The nanobody covered a largely helical surface of a Paenibacillus phage protein, where hydrophobic side chains lay among charged residues and adjoining loops.

Target sequence: MSIDGIEELSNSRLNEIKENVRNLENNRSVSFDEMFNSYFMTRFTNFESIDEFFDRSGFNADTEEDFEAIHREELDAYVAKQTKFDSWEEMVGKATEEYIFKLLGF

Starting nanobody sequence: QVQLQESGGGLVQAGGSLRLSCAASGSRFRTIRTGWYRQAPGKQRELLASIIVGGLILYADSVKDRFTISRDNAKNTVYLQINSLKPEDTAVYYCNSLDQRPSLRYEDYWGQGTQVTVSS

In silico complex, binder last:
């Protein structure tokens, strides 16, 4: 879902959006569970949770370094097999878009 | 690592226009937000415009009628069109990218900046 412009909003609503944008400027990570919530997982994948997704994959994703070391082609193939997406990038993209729109209050 | 390079600044008369470019190079996974900032001497860095994932574009109130941010994904370049320039727009203009790693960790990248000087 895309937003083409700014709708007419109350001052309270505009201040909330501006504060949420300011919070995006903080350099922080988002956990897999937070990004890939149950609603996302059941709509787009064969699993009920991101934990189940990784448990069934056989990938070593215990640490950030372990996750980053996963061969992209193998992860993408698993995603394509088990989800509606063609790649991990596409899956993250959809989840991130939904997450950020929710943070911004849409 | 992502490298950002701004260009398009320079000296311009009041009322004039410039098109600033921010070209990205290096390995990227996903960009969450790209923004343009400026900093005049002795002032705090000021957010001017940003493009957020999903296509949302936000402007600072001070520039919303004069500045336009846009993106060319094929060229990995983000632009800021700055029109109706005033002497108070004189500053170093920076682009910033908030990127996301495959692990979902966020990383900030900044360019070196491009000087815009507006003469009366």
């Amino acid at each position: 879902m895309s937003i083409d412009g700014i709708e007419e909003l109350s001052n309270s609503r505009l201040n909330e959006i501006k504060e949420n944008v300011r919070n995006l400027e903080n350099n922080r990570s988002v956990s897999f569970d937070e990004m890939f919530n149950s609603y996302f997982m059941t709509r787009f994948t064969n699993f009920e949770s991101i934990d189940e997704f990784f448990d069934r994959s056989g990938f070593n994703a215990d640490t950030e370094e372990d996750f980053e070391a996963i061969h992209r082609e193998e992860l993408d193939a698993y995603v394509a097999k088990q989800t509606k997406f063609d790649s991990w990038e596409e899956m993250v993209g959809k989840a991130t878009e939904e997450y950020i729109f929710k943070l911004l209050g849409f | 690592q992502v490298q950002l390079q701004e260009s398009g600044g320079g000296l311009v008369q009041a009322g004039g226009s410039l098109r600033l470019s921010c070209a990205a190079s290096g390995s990227r996974f996903r960009t969450i937000r790209t923004g343009w900032y400026r900093q005049a001497p002795g002032k705090q860095r000021e957010l001017l415009a940003s493009i957020i994932v999903g296509g949302l574009i936000l402007y600072a109130d001070s520039v919303k009628d004069r500045f336009t941010i846009s993106r060319d994904n094929a060229k990995n370049t983000v632009y800021l069109q700055i029109n109706s320039l005033k002497p108070e727009d004189t500053a170093v203009y920076y682009c910033n990218s908030l990127d996301q790693r495959p692990s979902l960790r966020y990383e900030d990248y900044w360019g070196q900046g491009t000087q815009v000087t507006v003469s009366s």

All three binding loops (CDR1, CDR2 and CDR3) met this surface, as did part of the framework. Every structure and effect on binding described here was computed rather than measured. Numbering is sequential along each chain, not by an antibody scheme, and residues belong to the nanobody unless assigned to the target.

The first design, Tyr106→Phe, altered a CDR3 residue that lay against target Arg28 and Val30. The modelled interface improved, making this design the parent, the best so far and the basis for further substitutions. Phe106 stayed against target Val30 and formed a backbone hydrogen bond with target Arg28, suggesting that the ring sufficed without its hydroxyl.

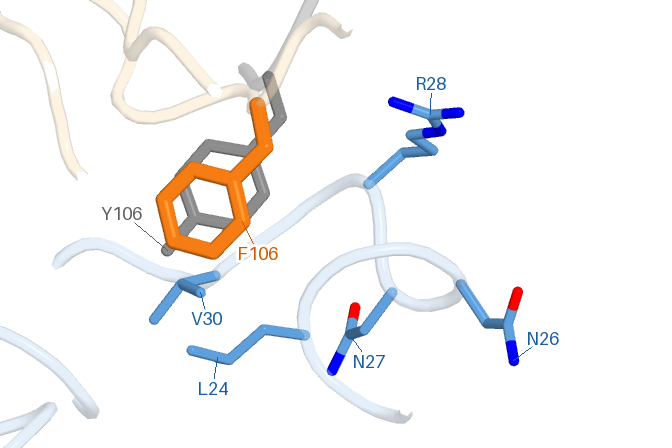
Tyr106→Phe near target Arg28 and Val30, with the old side chain gray, the new one orange and target residues blue. The close-ups each come from a single predicted structure, whose polar contacts are dashed; the text goes by what most predictions agree on, which may be fewer bonds.

Phe29→His/Arg30→Ser/Arg33→Thr changed CDR1, where Phe29 touched target Trp88, Glu89 and Val92, Arg30 touched target Val92 and Gly93, and Arg33 formed a salt bridge with target Glu25. The design was predicted to bind far worse. No reliable pose emerged; lost aromatic packing may have contributed, but the effects could not be separated.

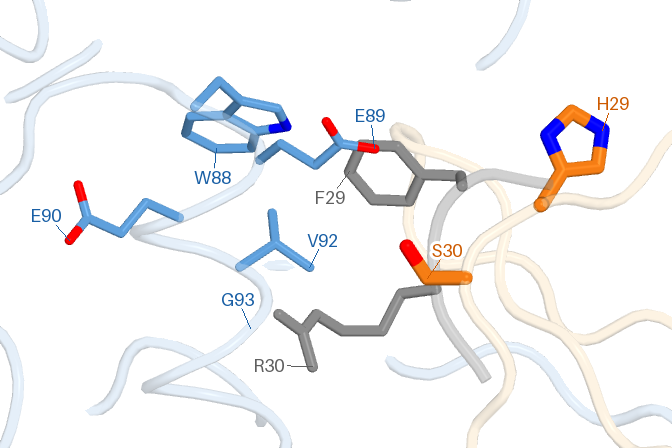
Phe29→His and Arg30→Ser beside target Trp88, Glu89 and Val92.

Pro102→Phe replaced a CDR3 residue whose backbone hydrogen-bonded to target Trp88. The modelled interface deteriorated sharply, and the nanobody could not be placed with confidence. Proline's rigid ring probably held the loop in a suitable shape.

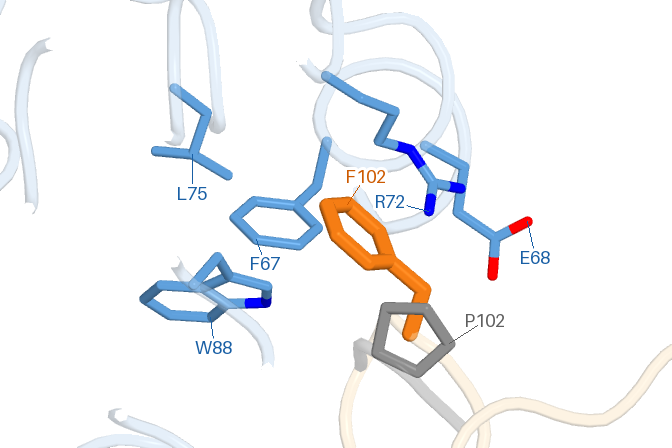
Pro102→Phe with target Phe67, Arg72 and Trp88.

In Gly54→Arg/Leu104→Tyr, the CDR2 glycine had grazed target Glu97 and Phe101, while the CDR3 leucine had nestled among target Phe32, Met35, Phe36 and Val92. Predicted binding was much weaker, with no dependable structure. Either a larger, more polar group in that hydrophobic pocket or the loss of glycine could have been responsible.

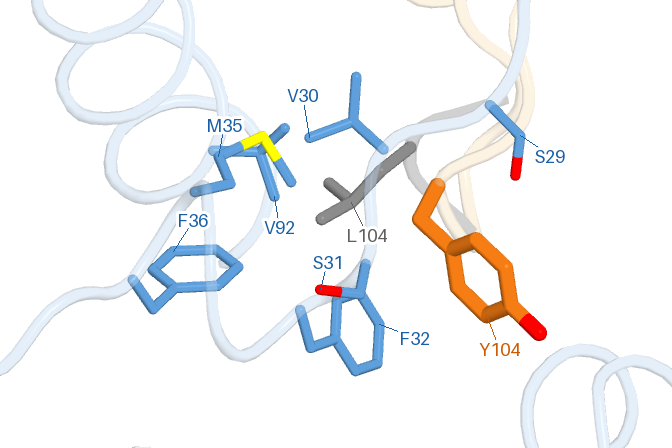
Leu104→Tyr among target Phe32, Met35, Phe36 and Val92.

Arg30→His/Leu56→Trp/Ile57→Gln changed the arginine beside target Val92 and Gly93 together with CDR2, where Leu56 met target Ile6 and Phe106 and Ile57 met target Asp4. The modelled interaction got weaker. Trp56 additionally reached target Gly5 and Phe101, and Gln57 made a backbone hydrogen bond with target Asp4. However, His30 exchanged target Val92 for Thr96, and framework Tyr37 lost its hydrogen bond to target Glu25, possibly outweighing those gains.

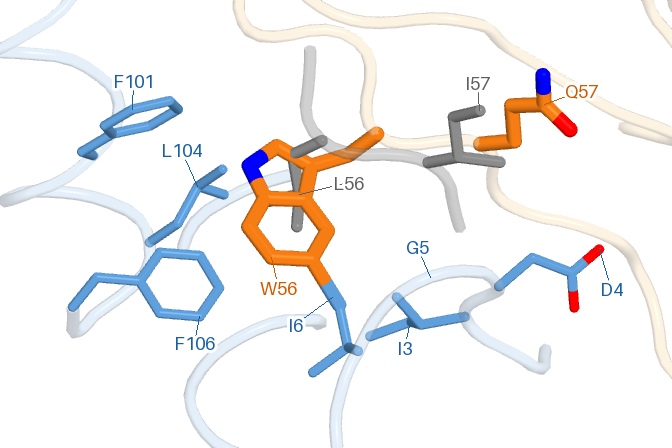
Leu56→Trp and Ile57→Gln near target Asp4, Ile6, Phe101 and Phe106.

Ile52→Met/Ile57→Val involved CDR2 residues resting on target Val21 and Asp4, respectively. The pair was predicted to be damaging. Met52 touched target Ile100 instead, Val53 lost its contact with that residue, and Val57 had no steady partner, suggesting a less favorable seating of the loop.

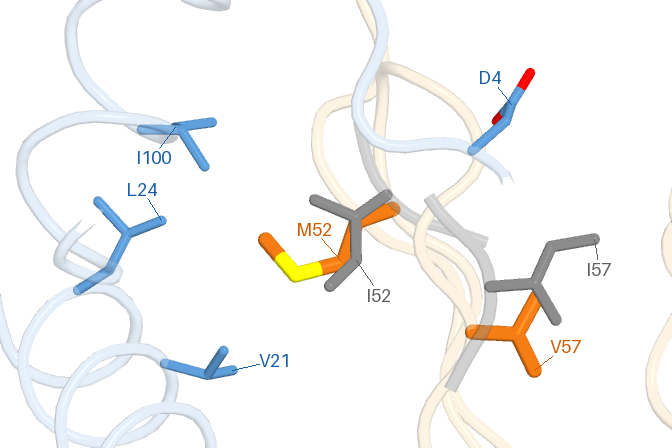
Ile52→Met/Ile57→Val with target Asp4, Val21 and Ile100.

Arg33→Ser/Ser103→Gln/Asp108→Thr altered polar contacts: Arg33 had paired with target Glu25, and in CDR3 Ser103 had hydrogen-bonded to target Glu64 and Glu68 while Asp108 paired with target Arg28. Predicted binding fell steeply. The complex was too uncertain to show which substitution mattered.

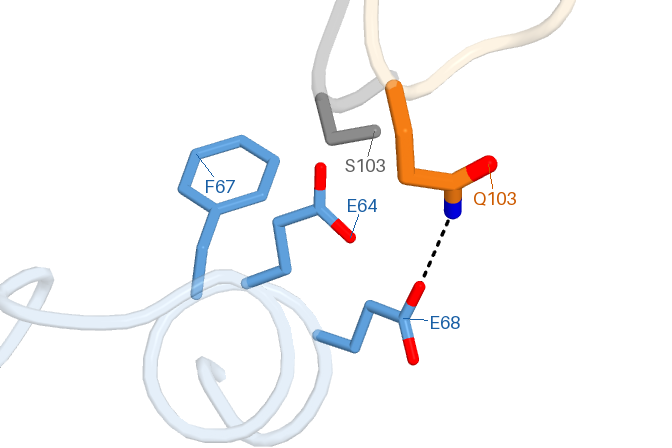
Ser103→Gln beside target Glu64, Phe67 and Glu68.

Leu58→Arg/Arg101→Lys/Ser103→Gly replaced a CDR2 leucine that brushed target Val21, a CDR3 arginine salt-bridged to target Glu68, and the serine bonded to target Glu64 and Glu68. The combination was predicted to be severely damaging and gave no trustworthy pose. Charge beside a hydrophobic residue or a looser CDR3 might have contributed.

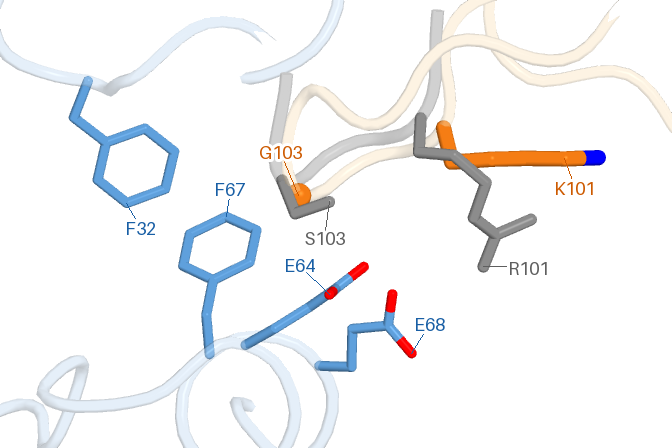
Arg101→Lys and Ser103→Gly near target Glu64 and Glu68.

Gly54→Leu changed only the glycine at the edge of target Glu97 and Phe101. The modelled interaction became far weaker, and its geometry was unresolved. This CDR2 position may have lacked room for leucine or needed glycine's backbone freedom.

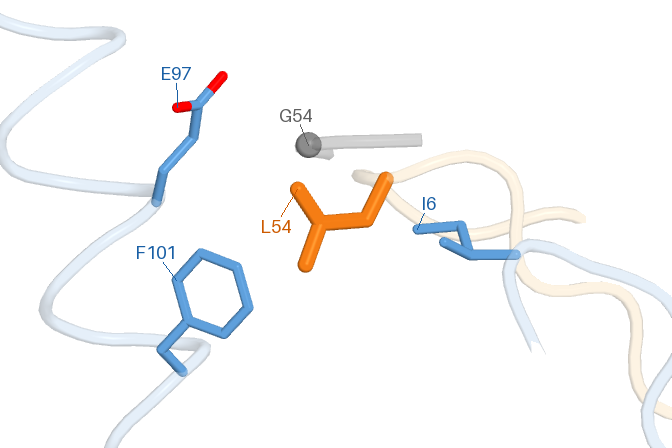
Gly54→Leu with target Ile6, Glu97 and Phe101.

Val53→Leu/Ser103→His altered a CDR2 valine lying on target Glu97 and Ile100, plus the serine bonded to target Glu64 and Glu68. The design was predicted to bind much worse. Without a credible pose, contacts offered no explanation.

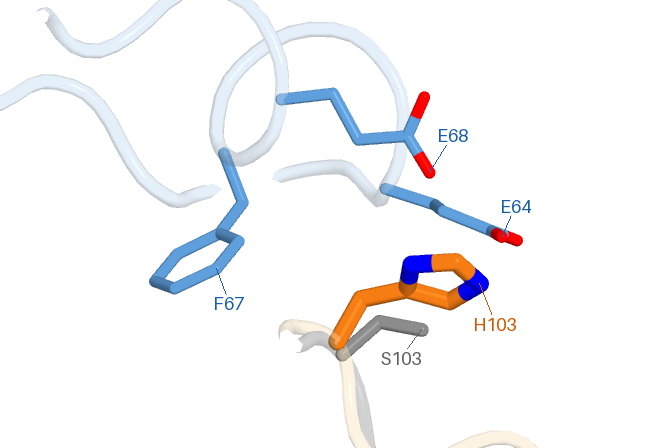
Ser103→His near target Glu64, Phe67 and Glu68.

Arg33→His/Phe106→Lys replaced the partner of target Glu25 and the ring resting on target Val30. The modelled interface deteriorated greatly, leaving no well-defined arrangement. Lysine was plausibly a poor substitute for aromatic packing, although its effect was not isolated.

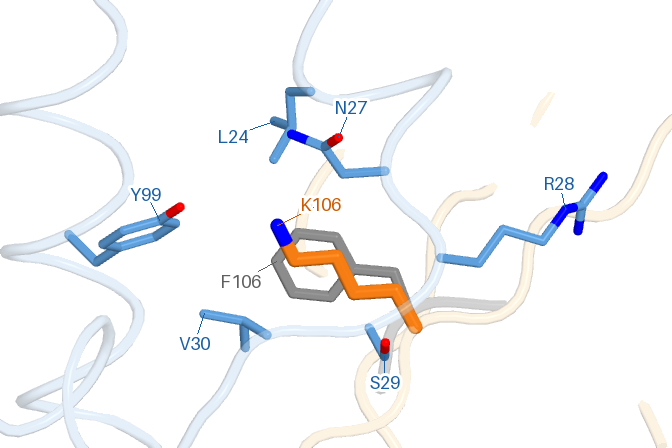
Phe106→Lys beside target Leu24, Arg28 and Val30.

Leu56→Trp, now alone, enlarged the residue touching target Ile6 and Phe106. Binding was predicted to be far worse, and no placement was convincing. Tryptophan may have been too bulky here; why the earlier combination containing it suffered less remained unclear.

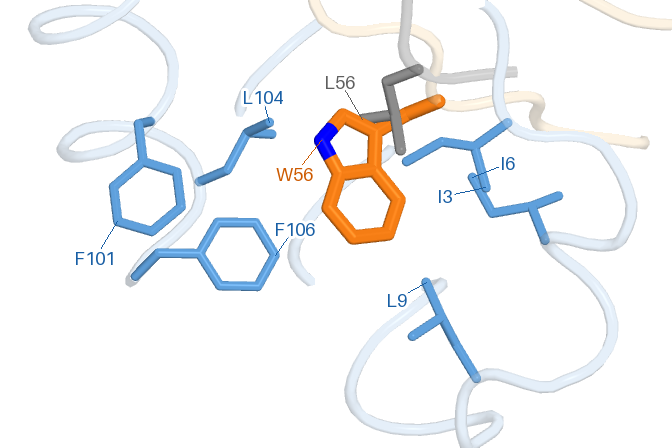
Leu56→Trp among target Ile3, Ile6, Phe101 and Phe106.

Arg30→Val/Val53→Ile/Asp108→Ser spanned all three loops. Arg30 had touched target Val92 and Gly93, Val53 had touched target Glu97 and Ile100, and Asp108 had paired with target Arg28. The design was predicted to bind far better and became the parent. Val30 preserved the arginine's contacts and Ile53 added target Gly93 and Thr96, although the salt bridge at 108 disappeared and Arg33 no longer lay against target Glu25. Fuller hydrophobic coverage of the helix was a likely reason, but no single substitution could be credited.

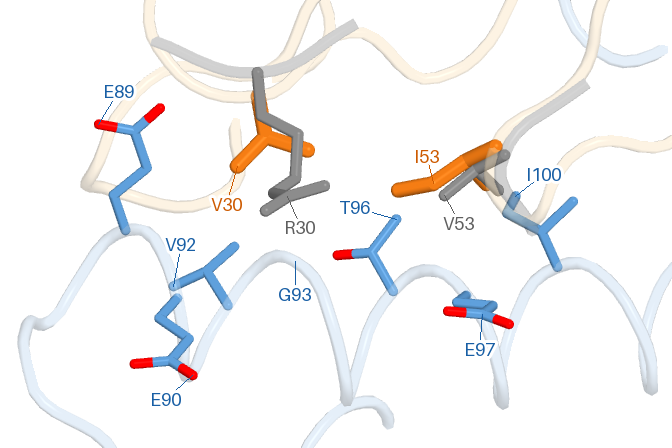
Arg30→Val and Val53→Ile along target Val92, Gly93, Thr96 and Ile100.

Gly54→Val/Arg101→Lys/Ser103→Thr changed the glycine near target Glu97 and Phe101, the arginine paired with target Glu68, and the serine bonded to target Glu64 and Glu68. The modelled interaction weakened. Val54 pressed against the glycine's neighbors, Ile53 lost target Gly93, Lys101 had no stable contact, and Thr103 hydrogen-bonded only to target Glu64. A shifted CDR2 or reduced hydrogen bonding could have explained the decline.

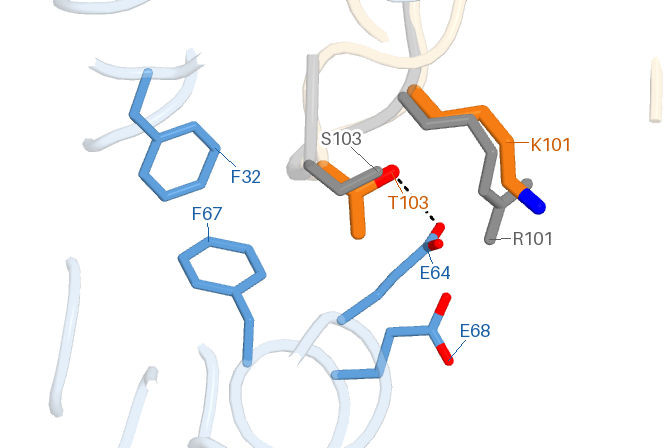
Arg101→Lys and Ser103→Thr with target Glu64, Phe67 and Glu68.

Ile32→Leu/Ser103→Gly/Phe106→Lys altered a CDR1 contact with target Ile100, the same serine, and the ring lying along target residues 27 to 30. Predicted binding worsened greatly. Leu32 and Gly103 made only glancing contacts, while Lys106 moved to target Leu24 and lost the backbone bond to target Arg28. Several anchors appeared to have loosened together.

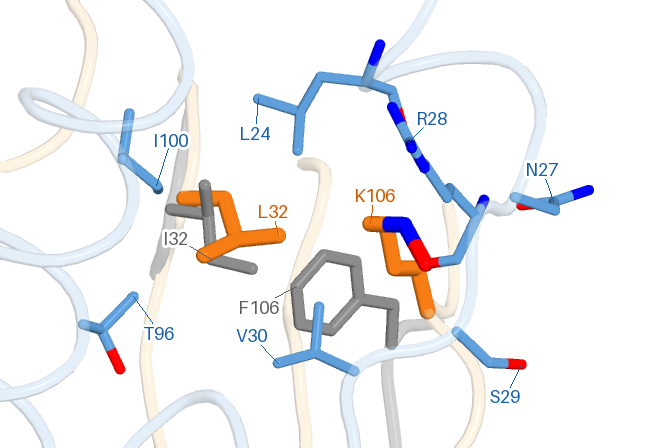
Ile32→Leu and Phe106→Lys near target Leu24, Arg28, Val30 and Ile100.

Gln100→Ile/Arg101→Thr replaced CDR3 residues that had made a hydrogen bond to target Thr96 and a salt bridge to target Glu68. The pair was predicted to be advantageous and was carried forward. Ile100 lightly touched target Met35, Val92 and Thr96, and Thr101 had no persistent partner. Nearby, Leu104 gained a backbone hydrogen bond with target Val30 and Ser103 shifted its packing from target Glu68 to Phe67, so the benefit may have come from the loop resettling.

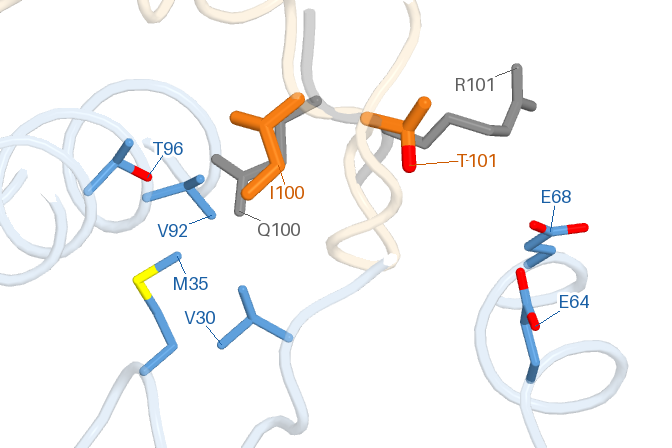
Gln100→Ile/Arg101→Thr with target Met35, Glu68, Val92 and Thr96.

Ser103→Phe/Arg105→Tyr exchanged the serine bonded to target Glu64 and Glu68 and a CDR3 arginine salt-bridged to target Glu64. The substitutions were predicted to be tolerated, with essentially no change, and the parent was retained. Phe103 lay against target Phe32, Thr63, Glu64 and Phe67, and Tyr105 against target Ser29 and Glu64. New packing apparently offset the lost polar bonds.

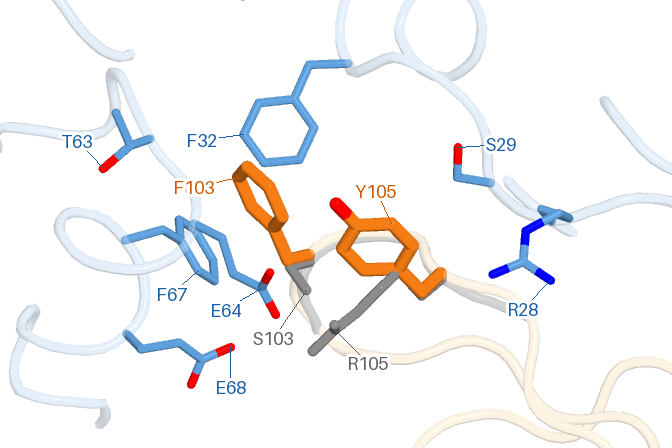
Ser103→Phe/Arg105→Tyr beside target Ser29, Phe32, Glu64 and Phe67.

The best design overall carried Arg30→Val/Val53→Ile/Gln100→Ile/Arg101→Thr/Tyr106→Phe/Asp108→Ser. Its interface was confidently modelled, and it was predicted to bind far better than the starting nanobody.

Final sequence: QVQLQESGGGLVQAGGSLRLSCAASGSRFVTIRTGWYRQAPGKQRELLASIIIGGLILYADSVKDRFTISRDNAKNTVYLQINSLKPEDTAVYYCNSLDITPSLRFESYWGQGTQVTVSS

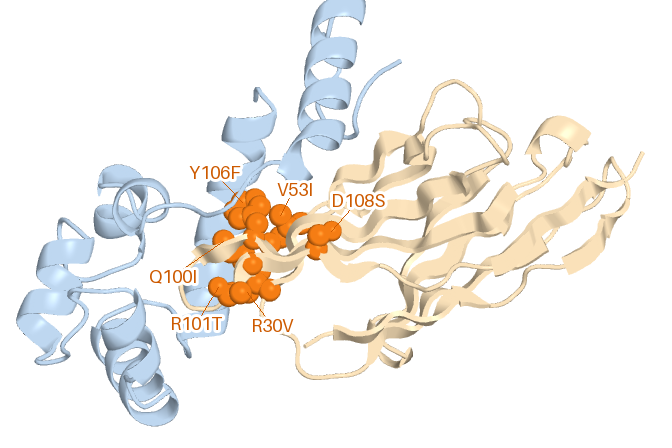
The final complex, with the target pale blue, the nanobody pale orange and side chains that differ from the start as orange spheres.

Against this target, the predictions favored well-fitted hydrophobic side chains: Phe29 on target Trp88, Val30 and Ile53 along the helix bearing target Gly93 and Ile100, Leu104 in the pocket around target Phe32 and Met35, and Phe106 on target Val30. Backbone hydrogen bonds from Pro102, Leu104 and Phe106 supported this packing, and framework Tyr37 and Asp61 met target Glu25 and Lys18. The salt bridges from positions 101 and 108 were dispensable in the improved combinations, while 103 and 105 accepted either the original polar pair or an aromatic one. The predictions argued most directly against phenylalanine in place of Pro102, leucine in place of Gly54 and tryptophan in place of Leu56. Tyrosine at 104 and lysine at 106 were also disfavored, though on the evidence of combined substitutions only.